The starting design was a 76-residue helical minibinder modelled against a 3'-5' exonuclease from Massilia. All structures and binding outcomes described here were computed, and none was tested by experiment.

Target sequence: MTYIIVDFEATCCNTGQIAREEMEIIEIGAVALHGNGPFTLGQFQSFVKPVRHTQLTAFCKQLTNIPQQKVDSADAFGAVMERFSTWIASFDDAVFCSWGDYDKHQLRQDCDFHGIEYPFGAEHINIKKRFAENMSMRKPCGLEQALAKVGLEFEGQPHRGIDDARNMANLSPYLFF

Starting binder sequence: EDLTEDEEWEIFEEMFRRAAQLIEEGDLAAAREVLNEIRDLLENDDYGYDYLDDFEDFFEYAVESLMAEIEELEAQ

Predicted complex (target, then binder):
Amino acid sequence: MTYIIVDFEATCCNTGQIAREEMEIIEIGAVALHGNGPFTLGQFQSFVKPVRHTQLTAFCKQLTNIPQQKVDSADAFGAVMERFSTWIASFDDAVFCSWGDYDKHQLRQDCDFHGIEYPFGAEHINIKKRFAENMSMRKPCGLEQALAKVGLEFEGQPHRGIDDARNMANLSPYLFF
Amino acid sequence: EDLTEDEEWEIFEEMFRRAAQLIEEGDLAAAREVLNEIRDLLENDDYGYDYLDDFEDFFEYAVESLMAEIEELEAQ
């Protein structure tokens, strides 16, 4: 069993001008963890070129720290997903993990829109909920709050997919082990 | 009432759209009221918006961004 911890960044806005069903993944960050111990097997990172709202909003750029040039020069979703699917398939019994359910829904939406095969099986682990349960919390919390609760600080750039995924992996003793 | 994640998102999306429209119209006081209502909903567990826990930080950033825009316009 391999835990694939995934974080997506997507086109977004603060004005309601991008409908939820029109949001598109613009960054994939993922870390693969061995099922028997808290060590990293690999990482995946890619930007993705959006096709529906191709100009990132000022809000999106501020939130994600993803500049327009990165998405303009990125591969299309299909090409990125071919690489991501190949990377996932290199691990034994890969299980999709994310901080909450948003990333699962966003991936399904983008795959359906582009006509691309979903790269994971049916199993998904909401590690936001698992952390809260394992720590006996009344309600789930955000990633930075979870890190602080166990004496860790966020490393790298918040709201960048790979950095978020790496920080989630640092919580693995409280998630899986 | 068990709202789906999409239904919860749509409620806040409509409120953000309304706030943005009020800013465009120059009714900055009304825009602040809508943004404050969003804050109240995010902070109040009694409304049962459990899906919003996945998006609480996102919506908070969105509110702060629009509040900053209002402050900039008022300074002109």

The binder met the target mainly through its first and third helices. On the first, Glu5 lay against target His105, Trp9 against target Arg20 and Met23, and Phe16 and Ala20 against the target loop carrying Asn14 and Thr15. On the third, Asp53 and Asp54 engaged target Lys128, Phe58 and Tyr61 covered target Phe59 and Leu63, and Ala62, Ser65 and Leu66 gathered around target Asn14. Each variant was built on the best design so far, termed the baseline.

## Position 66

For the leucine 66 to asparagine variant, the predicted affinity improved. Leucine had only rested against target Asn14, whereas asparagine hydrogen-bonded to its backbone, suggesting that an amide better suited this polar loop. Binder Asp54 also gained a hydrogen bond to the backbone of target Tyr102. The mutation entered the baseline.

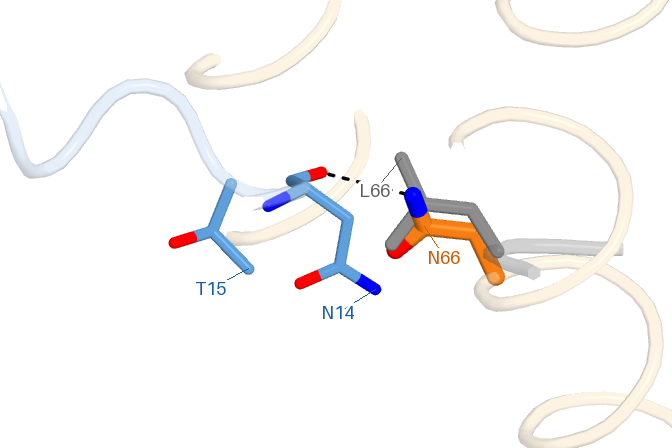
Leucine 66 (gray) to asparagine (orange), with target Asn14 and Thr15 in blue. Dashes in these pictures mark polar contacts in a single prediction; the text goes by what most predictions agree on, which may be fewer bonds.

## Position 58

Changing phenylalanine 58 to isoleucine left predicted binding essentially as it was. Isoleucine gave up target Cys12 but still covered Phe59 and Leu63, so an aliphatic side chain apparently sufficed on this hydrophobic patch. The baseline kept phenylalanine.

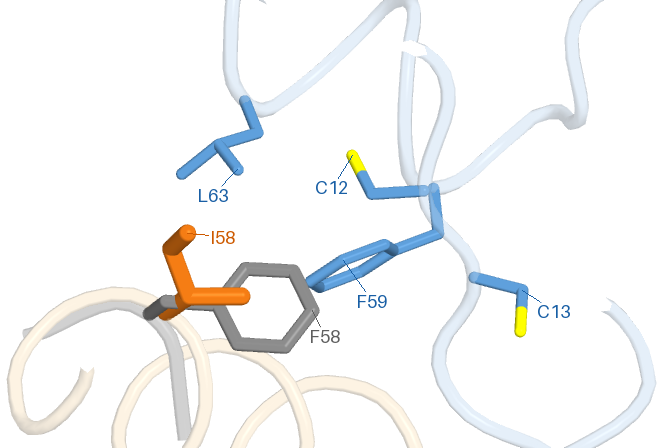
Phenylalanine 58 to isoleucine, near target Cys12, Phe59 and Leu63.

## Position 55

The expected effect of phenylalanine 55 to threonine was neither stronger nor weaker binding. The smaller residue still reached target Tyr102, and the salt bridge from binder Asp54 to target Lys128 disappeared without evident cost. The mutation was not retained.

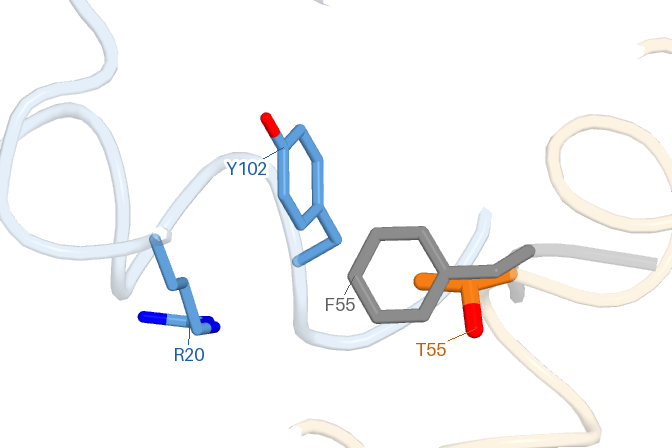
Phenylalanine 55 to threonine, beside target Arg20 and Tyr102.

## Position 17

The arginine 17 to threonine variant was predicted to bind the target less well. Arginine had hydrogen-bonded to the backbone of target Gly16, while threonine only grazed Thr15 and Gly16, probably being too short to make that bond. Binder Asp54 also lost its bond to the backbone of target Tyr102. Arginine stayed.

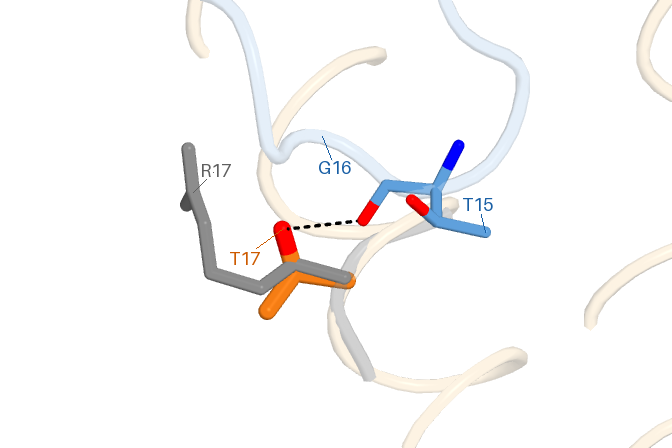
Arginine 17 to threonine, next to target Thr15 and Gly16.

## Position 17, another substitution

The binder bearing arginine 17 to aspartate was computed to bind far worse than the baseline. It could not be placed reliably on the target, so its contacts were unknown. Aspartate is short like threonine but also negatively charged, and cannot normally donate a hydrogen bond to a backbone carbonyl, which may explain the larger penalty. It was discarded.

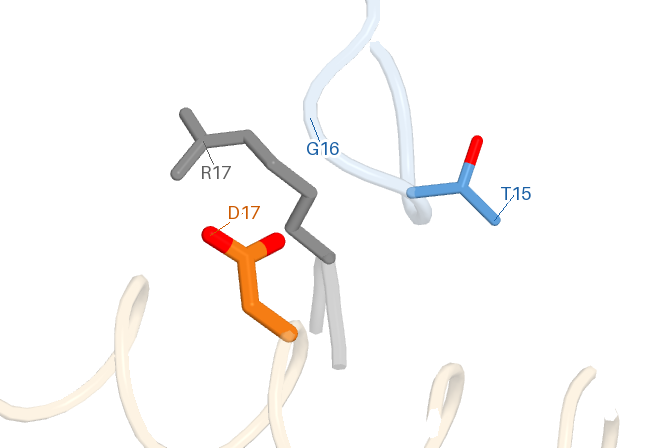
Arginine 17 to aspartate, with target Thr15 and Gly16.

## Position 41

When leucine 41 was mutated to tyrosine, predicted affinity held. Neither residue, on the binder's second helix, touched the target consistently. A salt bridge between binder Asp45 and target Lys139 was lost and seemed dispensable. The baseline was unchanged.

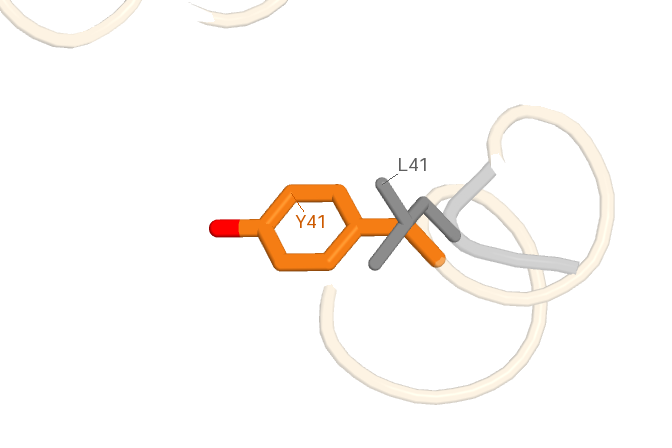
Leucine 41 to tyrosine, with no target residue near enough to draw.

## Position 58 revisited

For the phenylalanine 58 to histidine variant, the modelled affinity declined. Histidine lost target Cys12 and merely brushed Phe59 and Leu63, and the bond from binder Asp54 to the backbone of target Tyr102 disappeared. Since isoleucine had been tolerated, this site appeared to need hydrophobic character more than a ring. Phenylalanine remained.

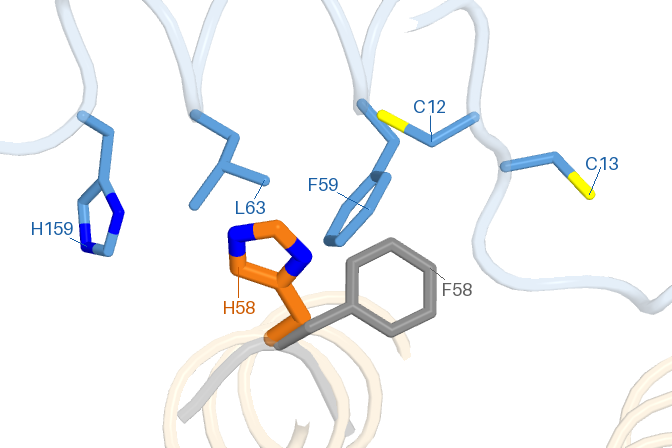
Phenylalanine 58 to histidine, facing target Cys12, Phe59 and Leu63.

## Position 6

Changing aspartate 6 to tyrosine boosted predicted binding. Aspartate had made no lasting contact, but tyrosine lay against target Arg20, Glu21 and Gln109 and hydrogen-bonded to Gln109. A long ring with a polar tip plausibly suited these side chains, which have aliphatic stems and polar ends. Binder Glu5 also gained a salt bridge to target Arg20, although some contacts lapsed, including the one between binder Asp54 and target Lys128. Tyr6 joined Asn66 in the baseline.

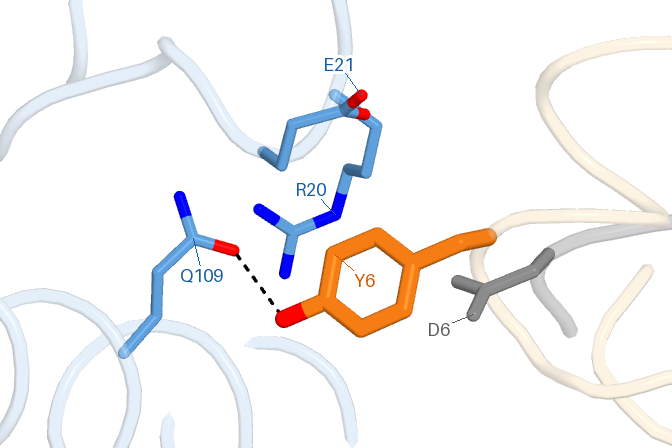
Aspartate 6 to tyrosine, among target Arg20, Glu21 and Gln109.

## Position 61

The likely effect of tyrosine 61 to phenylalanine was no real change in binding. Without the hydroxyl, the hydrogen bond and contact with target His159 were lost, while the ring stayed on Phe59 and Leu63 and also touched Gln62. The bond to His159 therefore seemed to contribute little. The baseline kept tyrosine.

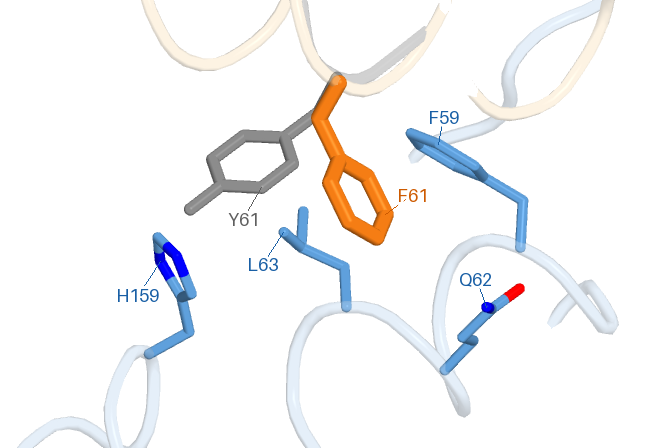
Tyrosine 61 to phenylalanine, with target Phe59, Gln62, Leu63 and His159.

## Position 20

The alanine 20 to valine variant was predicted to bind about equally well. Both residues rested on target Thr15, but with valine present, binder Phe16 no longer did. The added bulk may simply have traded one contact for another, and it was not adopted.

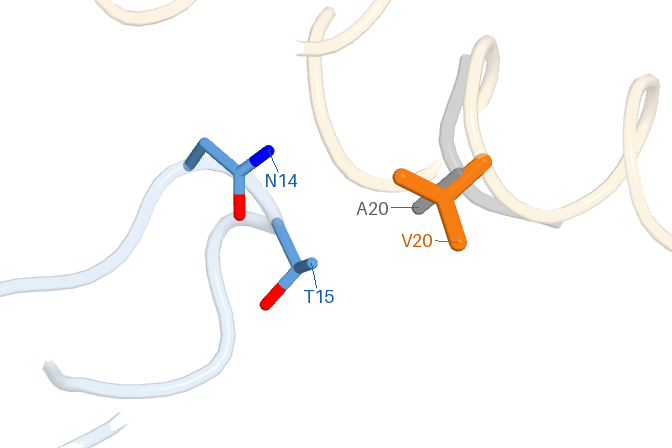
Alanine 20 to valine, beside target Asn14 and Thr15.

## Position 61 revisited

The binder bearing tyrosine 61 to alanine was expected to bind as well as the baseline. Alanine retained target Phe59 but reached neither Leu63 nor His159. The ring thus appeared unnecessary, perhaps because binder Phe58 already covered the hydrophobic patch. The baseline stood.

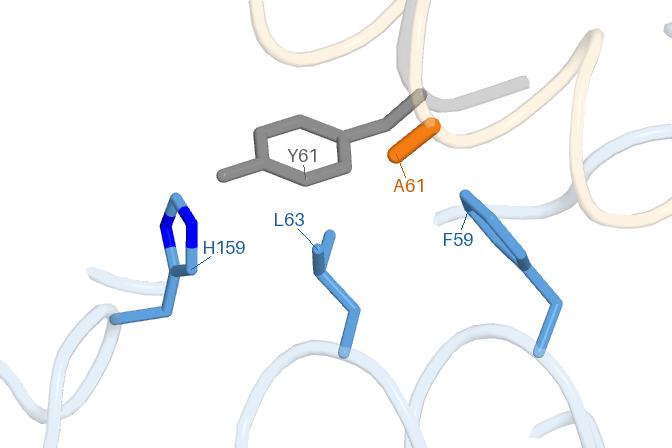
Tyrosine 61 to alanine, opposite target Phe59, Leu63 and His159.

## Position 13

When glutamate 13 became leucine, computed affinity held. Leucine preserved the contacts with target Gly16 and Ala19 but could not reproduce the hydrogen bond to the backbone of Arg20. Either that bond mattered little or nonpolar contact compensated for it. Glutamate was kept.

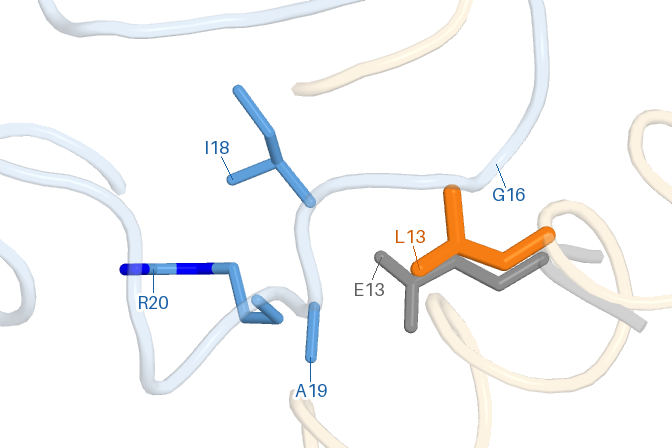
Glutamate 13 to leucine, along target Gly16, Ala19 and Arg20.

## Position 9

For the tryptophan 9 to methionine variant, the predicted affinity improved. Methionine kept the contact with target Arg20 and gave up Met23. Binder Glu5 and Phe55 newly settled against target Arg20, and binder Asp53 formed a salt bridge with target Lys128, although binder Glu13 left target Gly16. The slimmer, flexible side chain may have let its neighbours close around the arginine. Met9 was carried forward with Tyr6 and Asn66.

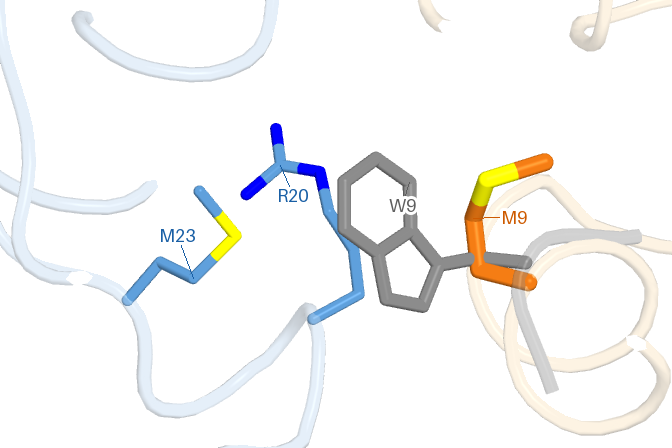
Tryptophan 9 to methionine, near target Arg20 and Met23.

## Position 33

Changing glutamate 33 to aspartate left modelled binding as it was. The mutation conserved the charge at a second-helix position where neither residue engaged the target. It was not taken up.

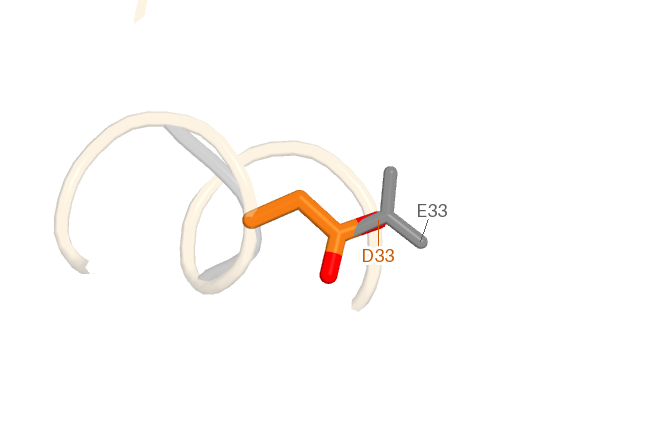
Glutamate 33 to aspartate, with no target residue close enough to show.

## A further substitution at position 61

The expected effect of tyrosine 61 to histidine was neither a gain nor a loss in binding. Histidine stayed against target Phe59 and Leu63 but lost His159. Together with phenylalanine and alanine, it marked this position as permissive, unlike binder position 58 on the same patch. Tyrosine again remained.

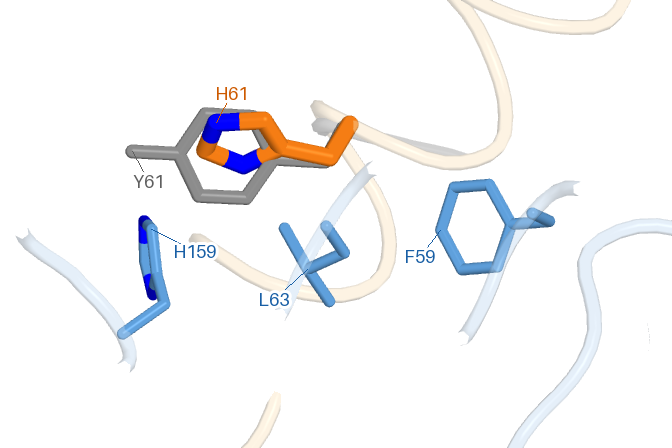
Tyrosine 61 to histidine, with target Phe59, Leu63 and His159.

## Position 16

The phenylalanine 16 to leucine variant was predicted to bind far worse. Leucine still touched target Thr15, so the local contacts did not explain the drop. The losses lay further along the helix, where binder Tyr6 parted from target Glu21 and no longer hydrogen-bonded to Gln109, and binder Glu5 lay less closely against target Arg20. The ring may have helped hold the first helix in position. Phenylalanine was retained.

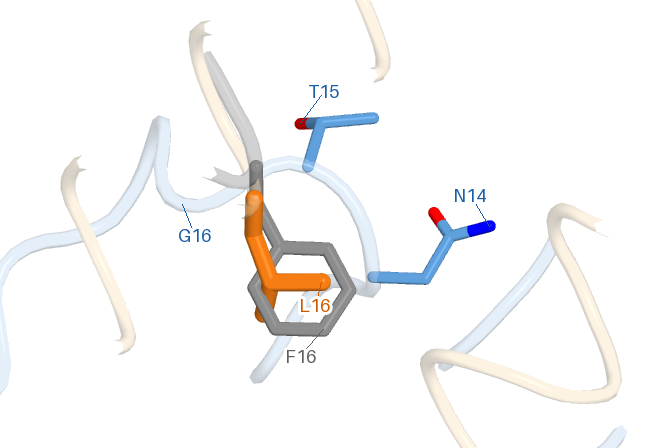
Phenylalanine 16 to leucine, by target Asn14, Thr15 and Gly16.

## Position 5

The binder bearing glutamate 5 to tyrosine was computed to bind worse than the baseline. Tyrosine still lay against target Arg20 and His105, but a neutral hydrogen bond replaced the salt bridge to Arg20. Binder Tyr51 also lost target His105, and binder Glu13 came near the like-charged target Glu21. Losing the charge pair probably contributed to the decline, and the baseline kept glutamate.

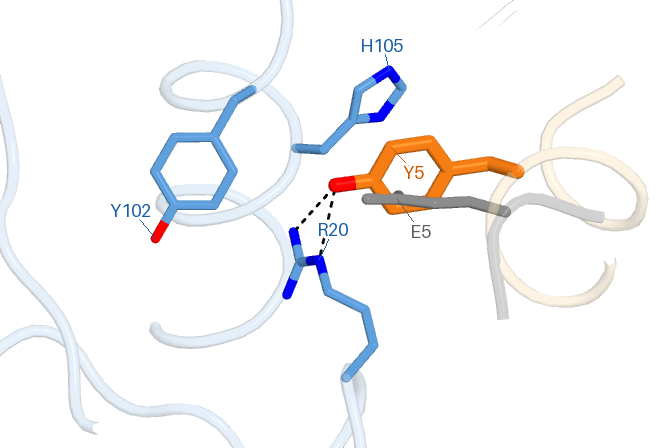
Glutamate 5 to tyrosine, among target Arg20, Tyr102 and His105.

## The resulting design

The best design combined aspartate 6 to tyrosine, tryptophan 9 to methionine and leucine 66 to asparagine. It was predicted to bind far better than the starting design, with a confidently modelled interface.

Final binder sequence: EDLTEYEEMEIFEEMFRRAAQLIEEGDLAAAREVLNEIRDLLENDDYGYDYLDDFEDFFEYAVESNMAEIEELEAQ

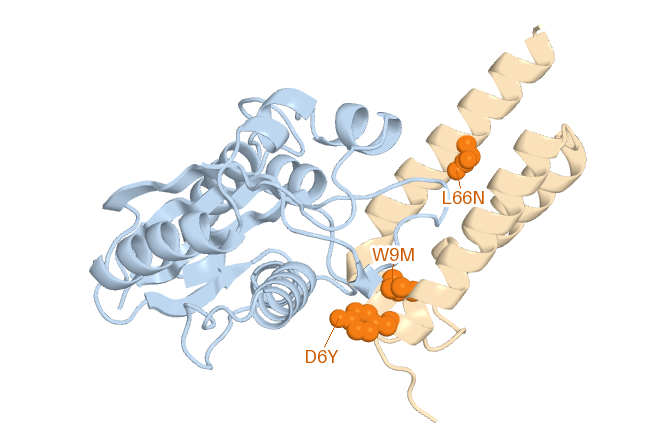
The final complex, with the target in pale blue, the binder in pale orange and the side chains that differ from the start as orange spheres.

Around target Arg20, the predictions favored a binder with an acidic residue at position 5, a tyrosine at 6 reaching target Gln109, and methionine over tryptophan at 9. Along the target loop from Asn14 to Gly16, they favored hydrogen bonds to the backbone from binder Arg17 and Asn66, with the ring of binder Phe16 preserved. The patch formed by target Phe59 and Leu63 called for a hydrophobic residue at binder position 58, either phenylalanine or isoleucine. Binder Asp53 and Asp54 held target Lys128 and the backbone of Asp101 and Tyr102, though neither was mutated to test its worth.

Binder positions 13, 20, 33, 41, 55 and 61 tolerated the substitutions tried, with no predicted gain. The models argued against tyrosine at 5, leucine at 16, histidine at 58, and a short side chain at 17, above all an acidic one.